# Tuning a minibinder against a bacterial Fic-like domain

The target is the bacterial Filamentation induced by cAMP protein Fic-like C-terminal domain-containing protein, possibly just one domain of it.

Target sequence: MTGKFAGEIYKLLRGLAKCSLTGTEAQAALALKGQANFKDRYLGPALKAGLVEMTIPDKPRSSKQKYRLPEKGRKVLDGIKGDGE

Starting binder, 77 residues: SDEEDERIIRALREQLEEAEESGSSTMLSSVLFEILAVLAEAKSKRHKRIVKKLLLKAIERIERAAEEEAAAAAQQQ

Modelled complex:
Amino acid sequence: MTGKFAGEIYKLLRGLAKCSLTGTEAQAALALKGQANFKDRYLGPALKAGLVEMTIPDKPRSSKQKYRLPEKGRKVLDGIKGDGE
Amino acid sequence: SDEEDERIIRALREQLEEAEESGSSTMLSSVLFEILAVLAEAKSKRHKRIVKKLLLKAIERIERAAEEEAAAAAQQQ
Repeated sequence: MTGKFAGEIYKLLRGLAKCSLTGTEAQAALALKGQANFKDRYLGPALKAGLVEMTIPDKPRSSKQKYRLPEKGRKVLDGIKGDGE
Repeated sequence: SDEEDERIIRALREQLEEAEESGSSTMLSSVLFEILAVLAEAKSKRHKRIVKKLLLKAIERIERAAEEEAAAAAQQQ
């Protein structure tokens, strides 16, 4: 149950709950140094599910783009704590 | 409503099955995050329990796929 992937999702959401982060900062928060799958396995799916959002959605490739935790993502983070034992 | 919640659960099961058949860790991740979103909005304890079971299943499948990918990458003795 407490697999590596679930712990990394928790770290991503927890990191974004503190403040908005760049993609590089969010990847570093997961301690996934050298892994090329951060965008495909974590950030992309989280954005698609609405658990993470861009601060500048009109300019997805902006050099100033950051990511933040919307209310839906915060509910997930709280639910993991409450249901995780 | 109970009918809508059951419809949502059925859709999640189908999505998980499709992702498993594809063998794609990206599709599995997408389904996992969808299950998380549904869990966060589930109100009845029964529906939360069912969705949590799906979540655990999805986590197991993703970690199994990741282990297989790691094993394949290290396939020398």

Every structure and binding outcome here is a computed prediction, with no experimental measurement behind it.

## The contact faces of binder helices 2 and 3

The first mutant has leucine in place of Glu63 and tryptophan in place of Ala66, and it is predicted to bind worse than its parent, the starting design. Both positions lie on the binder's helix 3. In the parent, Glu63 rests against the target's Gly3 and hydrogen-bonds to the backbone of its Lys4, while Ala66 only grazes the target's Arg41.

The mutant cannot be placed on the target with confidence. Leucine's side chain cannot accept a hydrogen bond, and tryptophan is far bulkier than alanine, so either could be responsible. The parent stays.

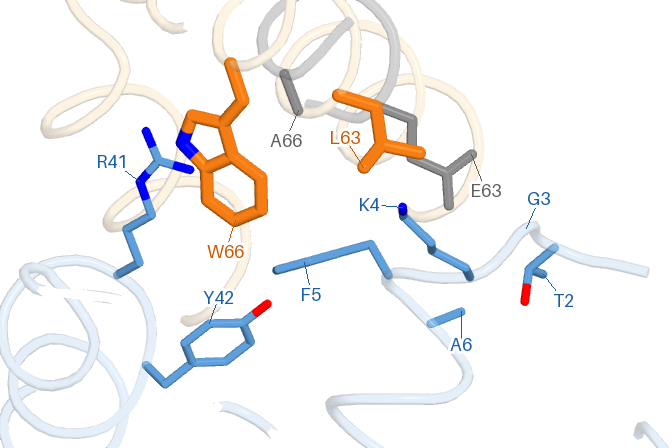
Leucine in place of Glu63 and tryptophan in place of Ala66 near the target's Gly3, Lys4 and Arg41, with old side chains gray, new ones orange and target residues blue. In every panel, a dashed line is a polar contact in that particular model; a bond that most other predictions lack is treated as absent in the text.

On helix 2, tyrosine in place of Phe33 and phenylalanine in place of Ala37 leave the binder less sticky in the model. The parent's Phe33 sits among the target's Ile9, Tyr42, Pro45 and Ala46, and its Ala37 just brushes Ala49, Leu51 and Lys72. No reliable arrangement emerges for the mutant. A hydroxyl may be unwelcome in that largely nonpolar patch, or the added ring at 37 may lack room. Neither replacement is kept.

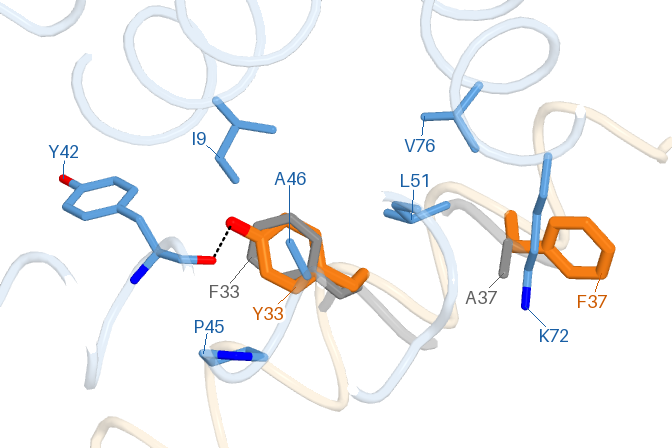
Tyrosine in place of Phe33 and phenylalanine in place of Ala37, with the target's Ile9, Tyr42, Pro45 and Leu51.

Leucine in place of Lys52, paired with glutamine in place of Ala66, is predicted to reduce affinity. Lys52, on helix 3, lies against the target's Asp83 in the parent, so leucine removes a positive charge beside an acidic residue. Glutamine puts a polar amide where alanine hardly reached the target's Arg41. The modelled complex is too uncertain to show which matters, and the parent stands.

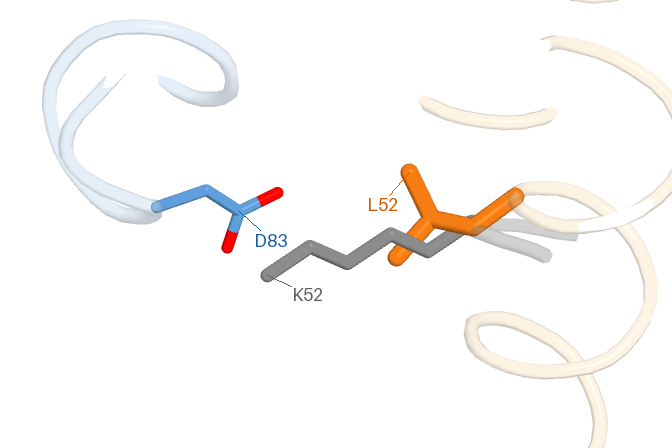
Leucine in place of Lys52, with the target's Asp83.

The variant with lysine in place of Thr26 and methionine in place of Phe33 is expected to bind worse. Thr26, on helix 2, makes only glancing contact with the target's Asp40. A lysine could in principle pair with that carboxylate, but the prediction finds no dependable binding position. One possibility is that flexible methionine fills the patch around the target's Ile9 and Pro45 less well than a rigid ring. The pair is dropped.

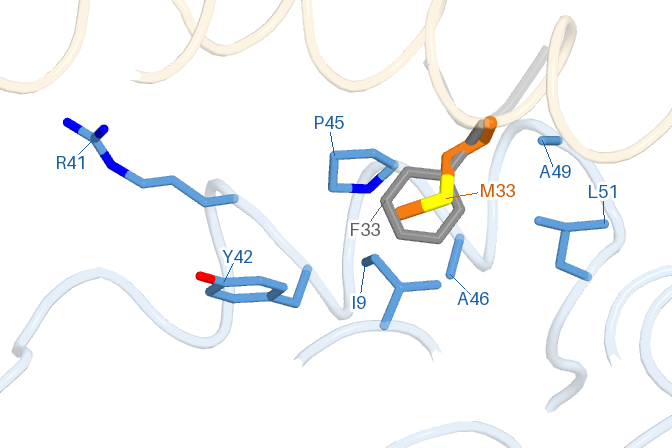
Methionine in place of Phe33, with the target's Ile9, Tyr42, Pro45 and Ala46.

Isoleucine in place of Ala40 and arginine in place of Lys52 render the binder less sticky, by prediction. In the parent, Ala40 on helix 2 touches the target's Lys75, and Lys52 touches its Asp83. Arginine preserves the charge, while isoleucine adds branched bulk that might crowd the contact. With no trustworthy model of the complex, the cause remains open, and the starting design is still the parent.

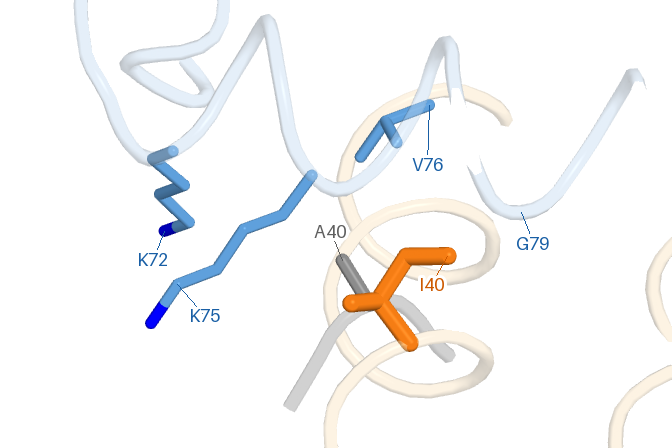
Isoleucine in place of Ala40, with the target's Lys72, Lys75 and Val76.

## The target's N-terminal segment and the surface around Arg41

Aspartate in place of Glu63, together with methionine in place of Ala66, is predicted to enhance affinity greatly. Like the glutamate before it, Asp63 contacts the target's Gly3 and hydrogen-bonds to the backbone of Lys4. It now also packs against Lys4 and bonds to the backbone of Phe5. Met66 lies across the target's Lys4, Phe5 and Arg41, a surface that alanine scarcely reached. Elsewhere, the binder's Ser29 and Phe33 gain contact with Phe5, while its Leu32 loses contact with Ile9.

The target's Lys4 and Phe5 begin a helix, where backbone NH groups lack their usual partners, and a short carboxylate is well suited to capping them. Methionine can bend to follow an aromatic ring and the hydrocarbon stems of lysine and arginine. Both effects are plausible, and the credit belongs to the pair. This mutant becomes the parent.

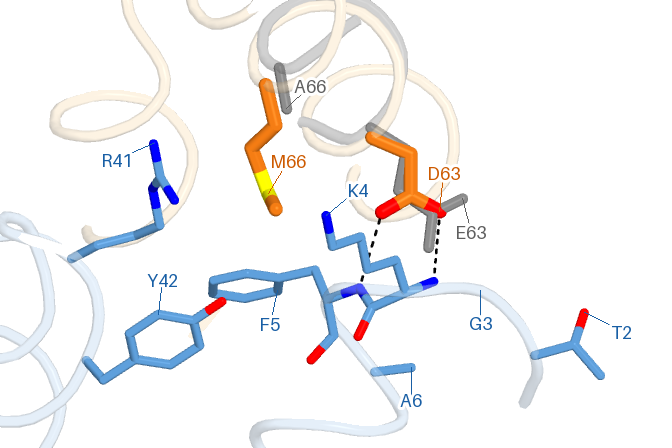
Aspartate in place of Glu63 and methionine in place of Ala66, with the target's Gly3, Lys4, Phe5 and Arg41.

With tyrosine in place of Phe33 and phenylalanine in place of Leu36, the binder is predicted to bind far worse. In this parent, Phe33 contacts the target's Phe5, Ile9, Tyr42, Pro45, Ala46 and Leu51. Leu36, a helical turn away, meets Ile9, Leu51 and Val76. The mutant has no well-defined position on the target, which suggests that this patch tolerates added bulk or polarity poorly. Tyr33 has now appeared in two weaker designs, though never alone. The parent is retained.

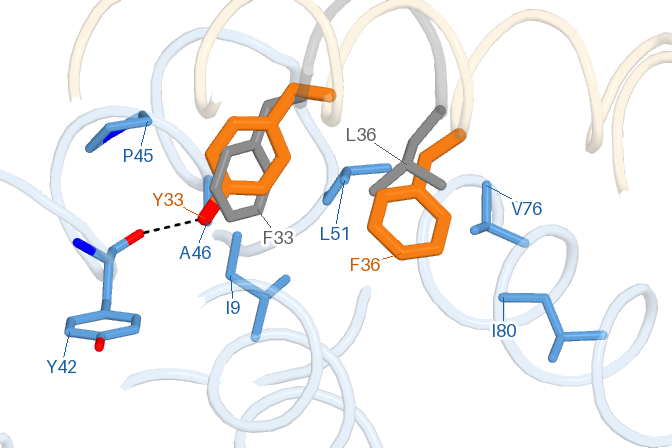
Tyrosine in place of Phe33 and phenylalanine in place of Leu36, with the target's Ile9, Tyr42, Leu51 and Val76.

Isoleucine in place of Thr26 makes the modelled binder stickier. Threonine packs against the target's Asp40 in this parent, and isoleucine does the same, so the contacts do not explain the gain. Isoleucine offers more nonpolar surface and generally suits a helix better than threonine, and either property might contribute. As the only change, it earns the credit and is carried forward.

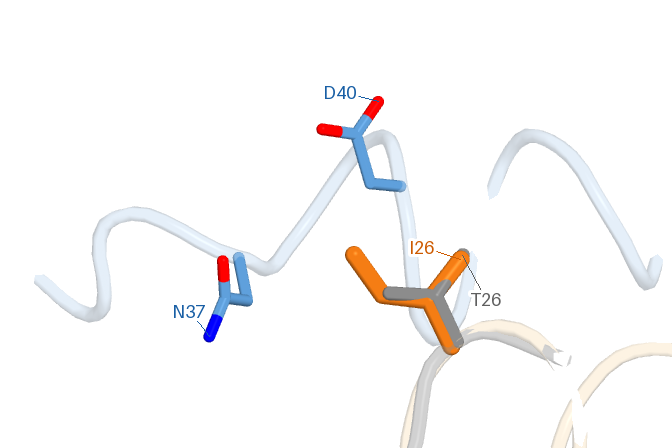
Isoleucine in place of Thr26, with the target's Asn37 and Asp40.

Valine in place of Ala37 with tryptophan in place of Met66 is predicted to reduce affinity sharply. The parent's Met66 covers the target's Phe5 and Arg41, while Ala37 lightly touches Ala49, Leu51 and Lys72. The prediction no longer settles on a bound arrangement. A rigid indole may fail to follow the surface as methionine does, or valine may crowd a spot suited to alanine. Both ideas agree with the earlier mutants at these positions, and both replacements are discarded.

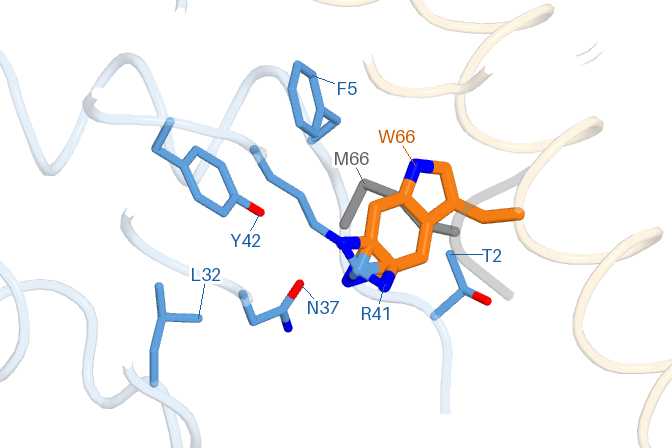
Tryptophan in place of Met66, with the target's Phe5, Arg41 and Tyr42.

## Along helix 2 and the interface rim

The variant with proline in place of Leu32 is computed to bind worse. Proline still touches the target's Phe5, as leucine did, and the binder's Leu56 even gains contact with Met1. The likelier cost lies within the binder: proline has no backbone NH to donate and tends to distort a helix. The parent keeps Leu32.

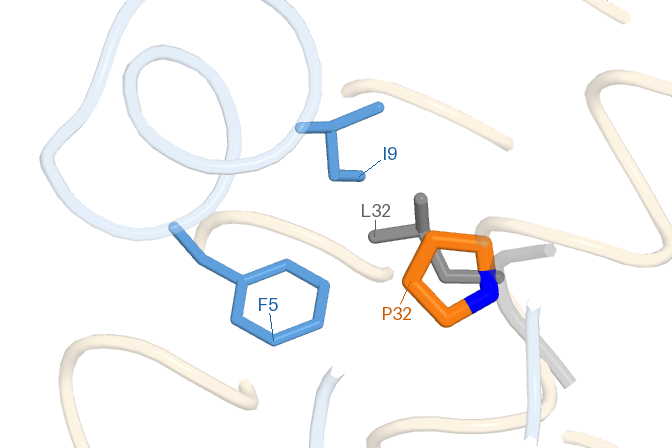
Proline in place of Leu32, with the target's Phe5 and Ile9.

Glutamine in place of Glu34 and aspartate in place of Glu67 leave the binder about as sticky as before in the model. Glu34 rests on the target's Ala49, which glutamine only skims. On helix 3, Asp67 preserves the salt bridge that Glu67 makes with the target's Lys4. These conservative changes appear to be tolerated, but they offer no advantage and are not adopted.

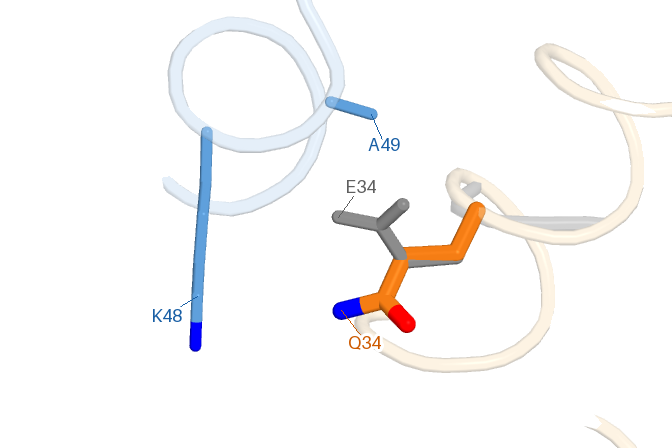
Glutamine in place of Glu34, with the target's Lys48 and Ala49.

Tryptophan in place of Leu36, combined with isoleucine in place of Leu55, is predicted to lower affinity. Trp36 keeps leucine's contacts with the target's Ile9 and Val76 and reaches Met1, but it loses Leu51. On helix 3, Ile55 touches Met1 just as Leu55 did. The shift at 36 suggests that a large ring fits less well than leucine, in line with the Phe36 mutant, although neither ring is tested alone. The parent is unchanged.

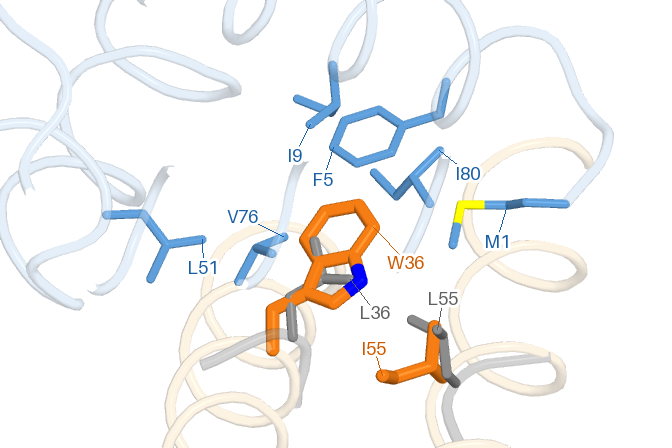
Tryptophan in place of Leu36 and isoleucine in place of Leu55, with the target's Met1, Ile9, Leu51 and Val76.

A mutant with valine in place of Leu32 and aspartate in place of Glu41 is expected to bind better. Val32 maintains the contact with the target's Phe5 using a smaller side chain and, unlike proline, keeps its backbone NH. The binder's Glu41 formed a salt bridge with the target's Lys75, whereas the shorter Asp41 pairs with Lys72. The new pairing may have better geometry, or valine may fit more snugly. Their contributions cannot be separated, and both enter the new parent.

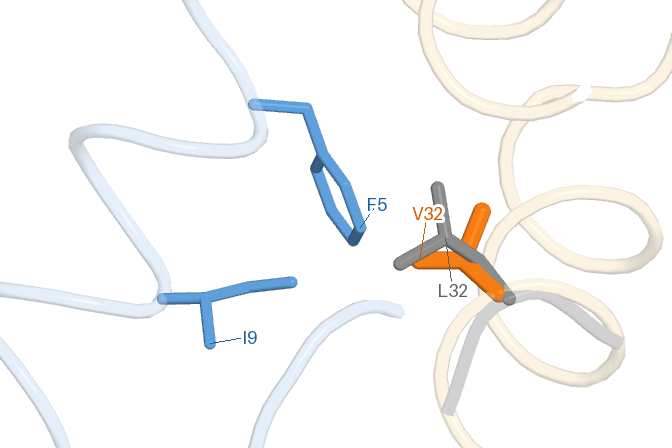
Valine in place of Leu32, with the target's Phe5 and Ile9.

## Around the target's Phe5

Phenylalanine in place of Ile59 renders the binder neither more nor less sticky, as far as the prediction can tell. Ile59, on helix 3, contacts the target's Met1 and Ala6. The ring keeps Ala6 and exchanges Met1 for Phe5, apparently an even trade of nonpolar contacts. Ile59 remains.

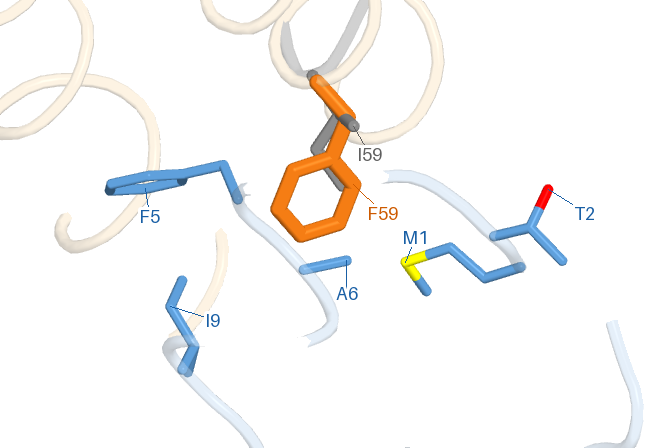
Phenylalanine in place of Ile59, with the target's Met1, Phe5 and Ala6.

Phenylalanine in place of Ile62 is predicted to be roughly affinity-neutral. The ring retains isoleucine's contact with the target's Phe5 and adds Arg41, which the binder's Ile26 now touches too. However, the binder's Asp63 loses its contact with Gly3, and Met66 loses Lys4 and Phe5. The larger residue seems to gain at its neighbors' expense, so a new contact need not mean a net benefit. The parent keeps Ile62.

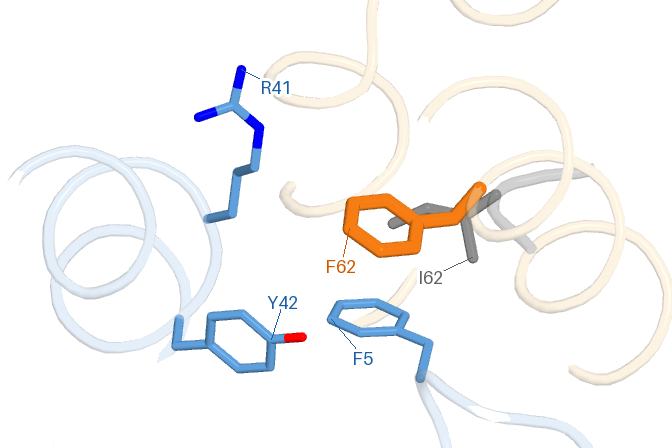
Phenylalanine in place of Ile62, with the target's Phe5, Arg41 and Tyr42.

The variant with isoleucine in place of Phe33 and threonine in place of Asp63 is predicted to bind worse. Ile33 still meets the target's Phe5, Ile9, Pro45 and Leu51, but no longer Tyr42 or Ala46. Thr63 makes no persistent contact with the target, giving up aspartate's packing and its hydrogen bonds to the backbone of Lys4 and Phe5. The binder's Leu36 also loses Ile9 and Leu51. The nonpolar patch and the helix cap both appear weakened, so neither replacement takes sole blame, and the parent stands.

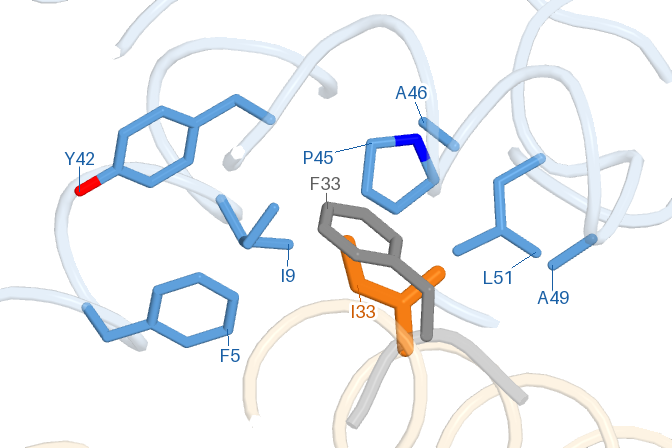
Isoleucine in place of Phe33, with the target's Phe5, Ile9, Tyr42, Pro45 and Ala46.

Alanine in place of Ser29 leaves modelled stickiness about the same. Both residues pack against the target's Phe5 and Arg41 from helix 2, but only serine hydrogen-bonds to the Arg41 backbone. That bond may be worth little, or alanine's preference for helices may offset its loss. Ser29 is retained.

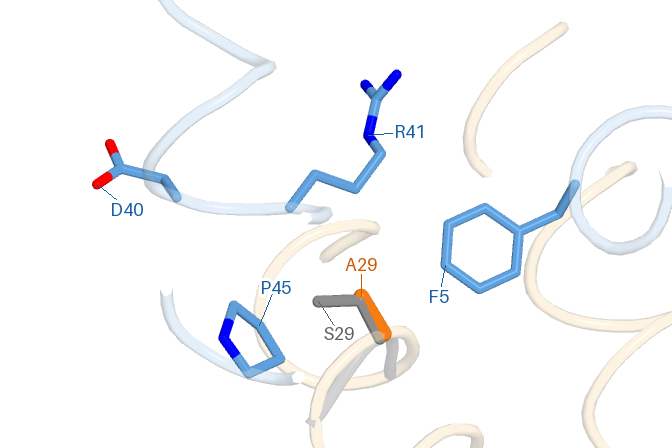
Alanine in place of Ser29, with the target's Phe5 and Arg41.

## The assembled interface

The best design overall carries Ile26, Val32, Asp41, Asp63 and Met66. It is predicted to bind far better than the starting design, and its interface is modelled with confidence.

Best binder sequence: SDEEDERIIRALREQLEEAEESGSSIMLSSVVFEILAVLADAKSKRHKRIVKKLLLKAIERIDRAMEEEAAAAAQQQ

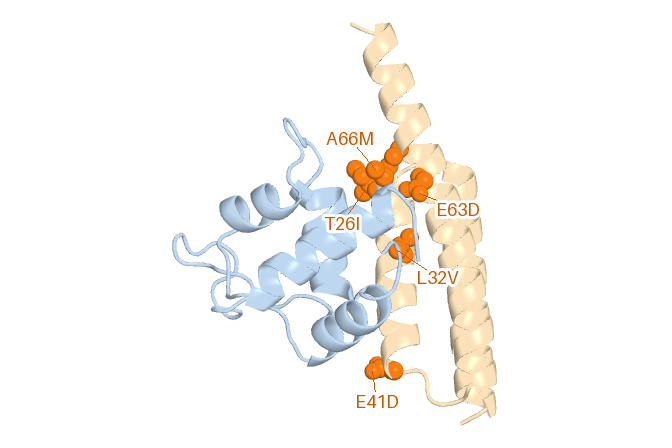
The whole final complex, with the target pale blue, the binder pale orange and side chains that differ from the start shown as orange spheres.

## What this target wants from a binder

The predictions favor a nonpolar center, with binder Phe33 spanning the patch formed by the target's Phe5, Ile9, Tyr42, Pro45, Ala46 and Leu51, and binder Leu36 extending it toward Val76. Binder Val32, Ile59 and Ile62 supply further packing around the target's Phe5 and Ala6, and Leu55 meets Met1. Phenylalanine is tolerated at 59 or 62 without a clear gain.

The largest predicted improvement comes from pairing a short acidic side chain at binder position 63, which caps the backbone of the target's Lys4 and Phe5, with a flexible nonpolar methionine at 66. Isoleucine is favored over threonine at 26, and either serine or alanine serves at 29. Around the edge, binder Asp41 pairs with the target's Lys72, while binder Ser25 and Glu69 engage its Arg41.

The predictions argue against proline at binder position 32. They also suggest avoiding replacements for Phe33, aromatic rings at 36, larger residues at 37 or 40, leucine or arginine at 52, loss of the carboxylate at 63, and tryptophan or glutamine at 66. These latter warnings are less certain, because each rests on mutants with two replacements.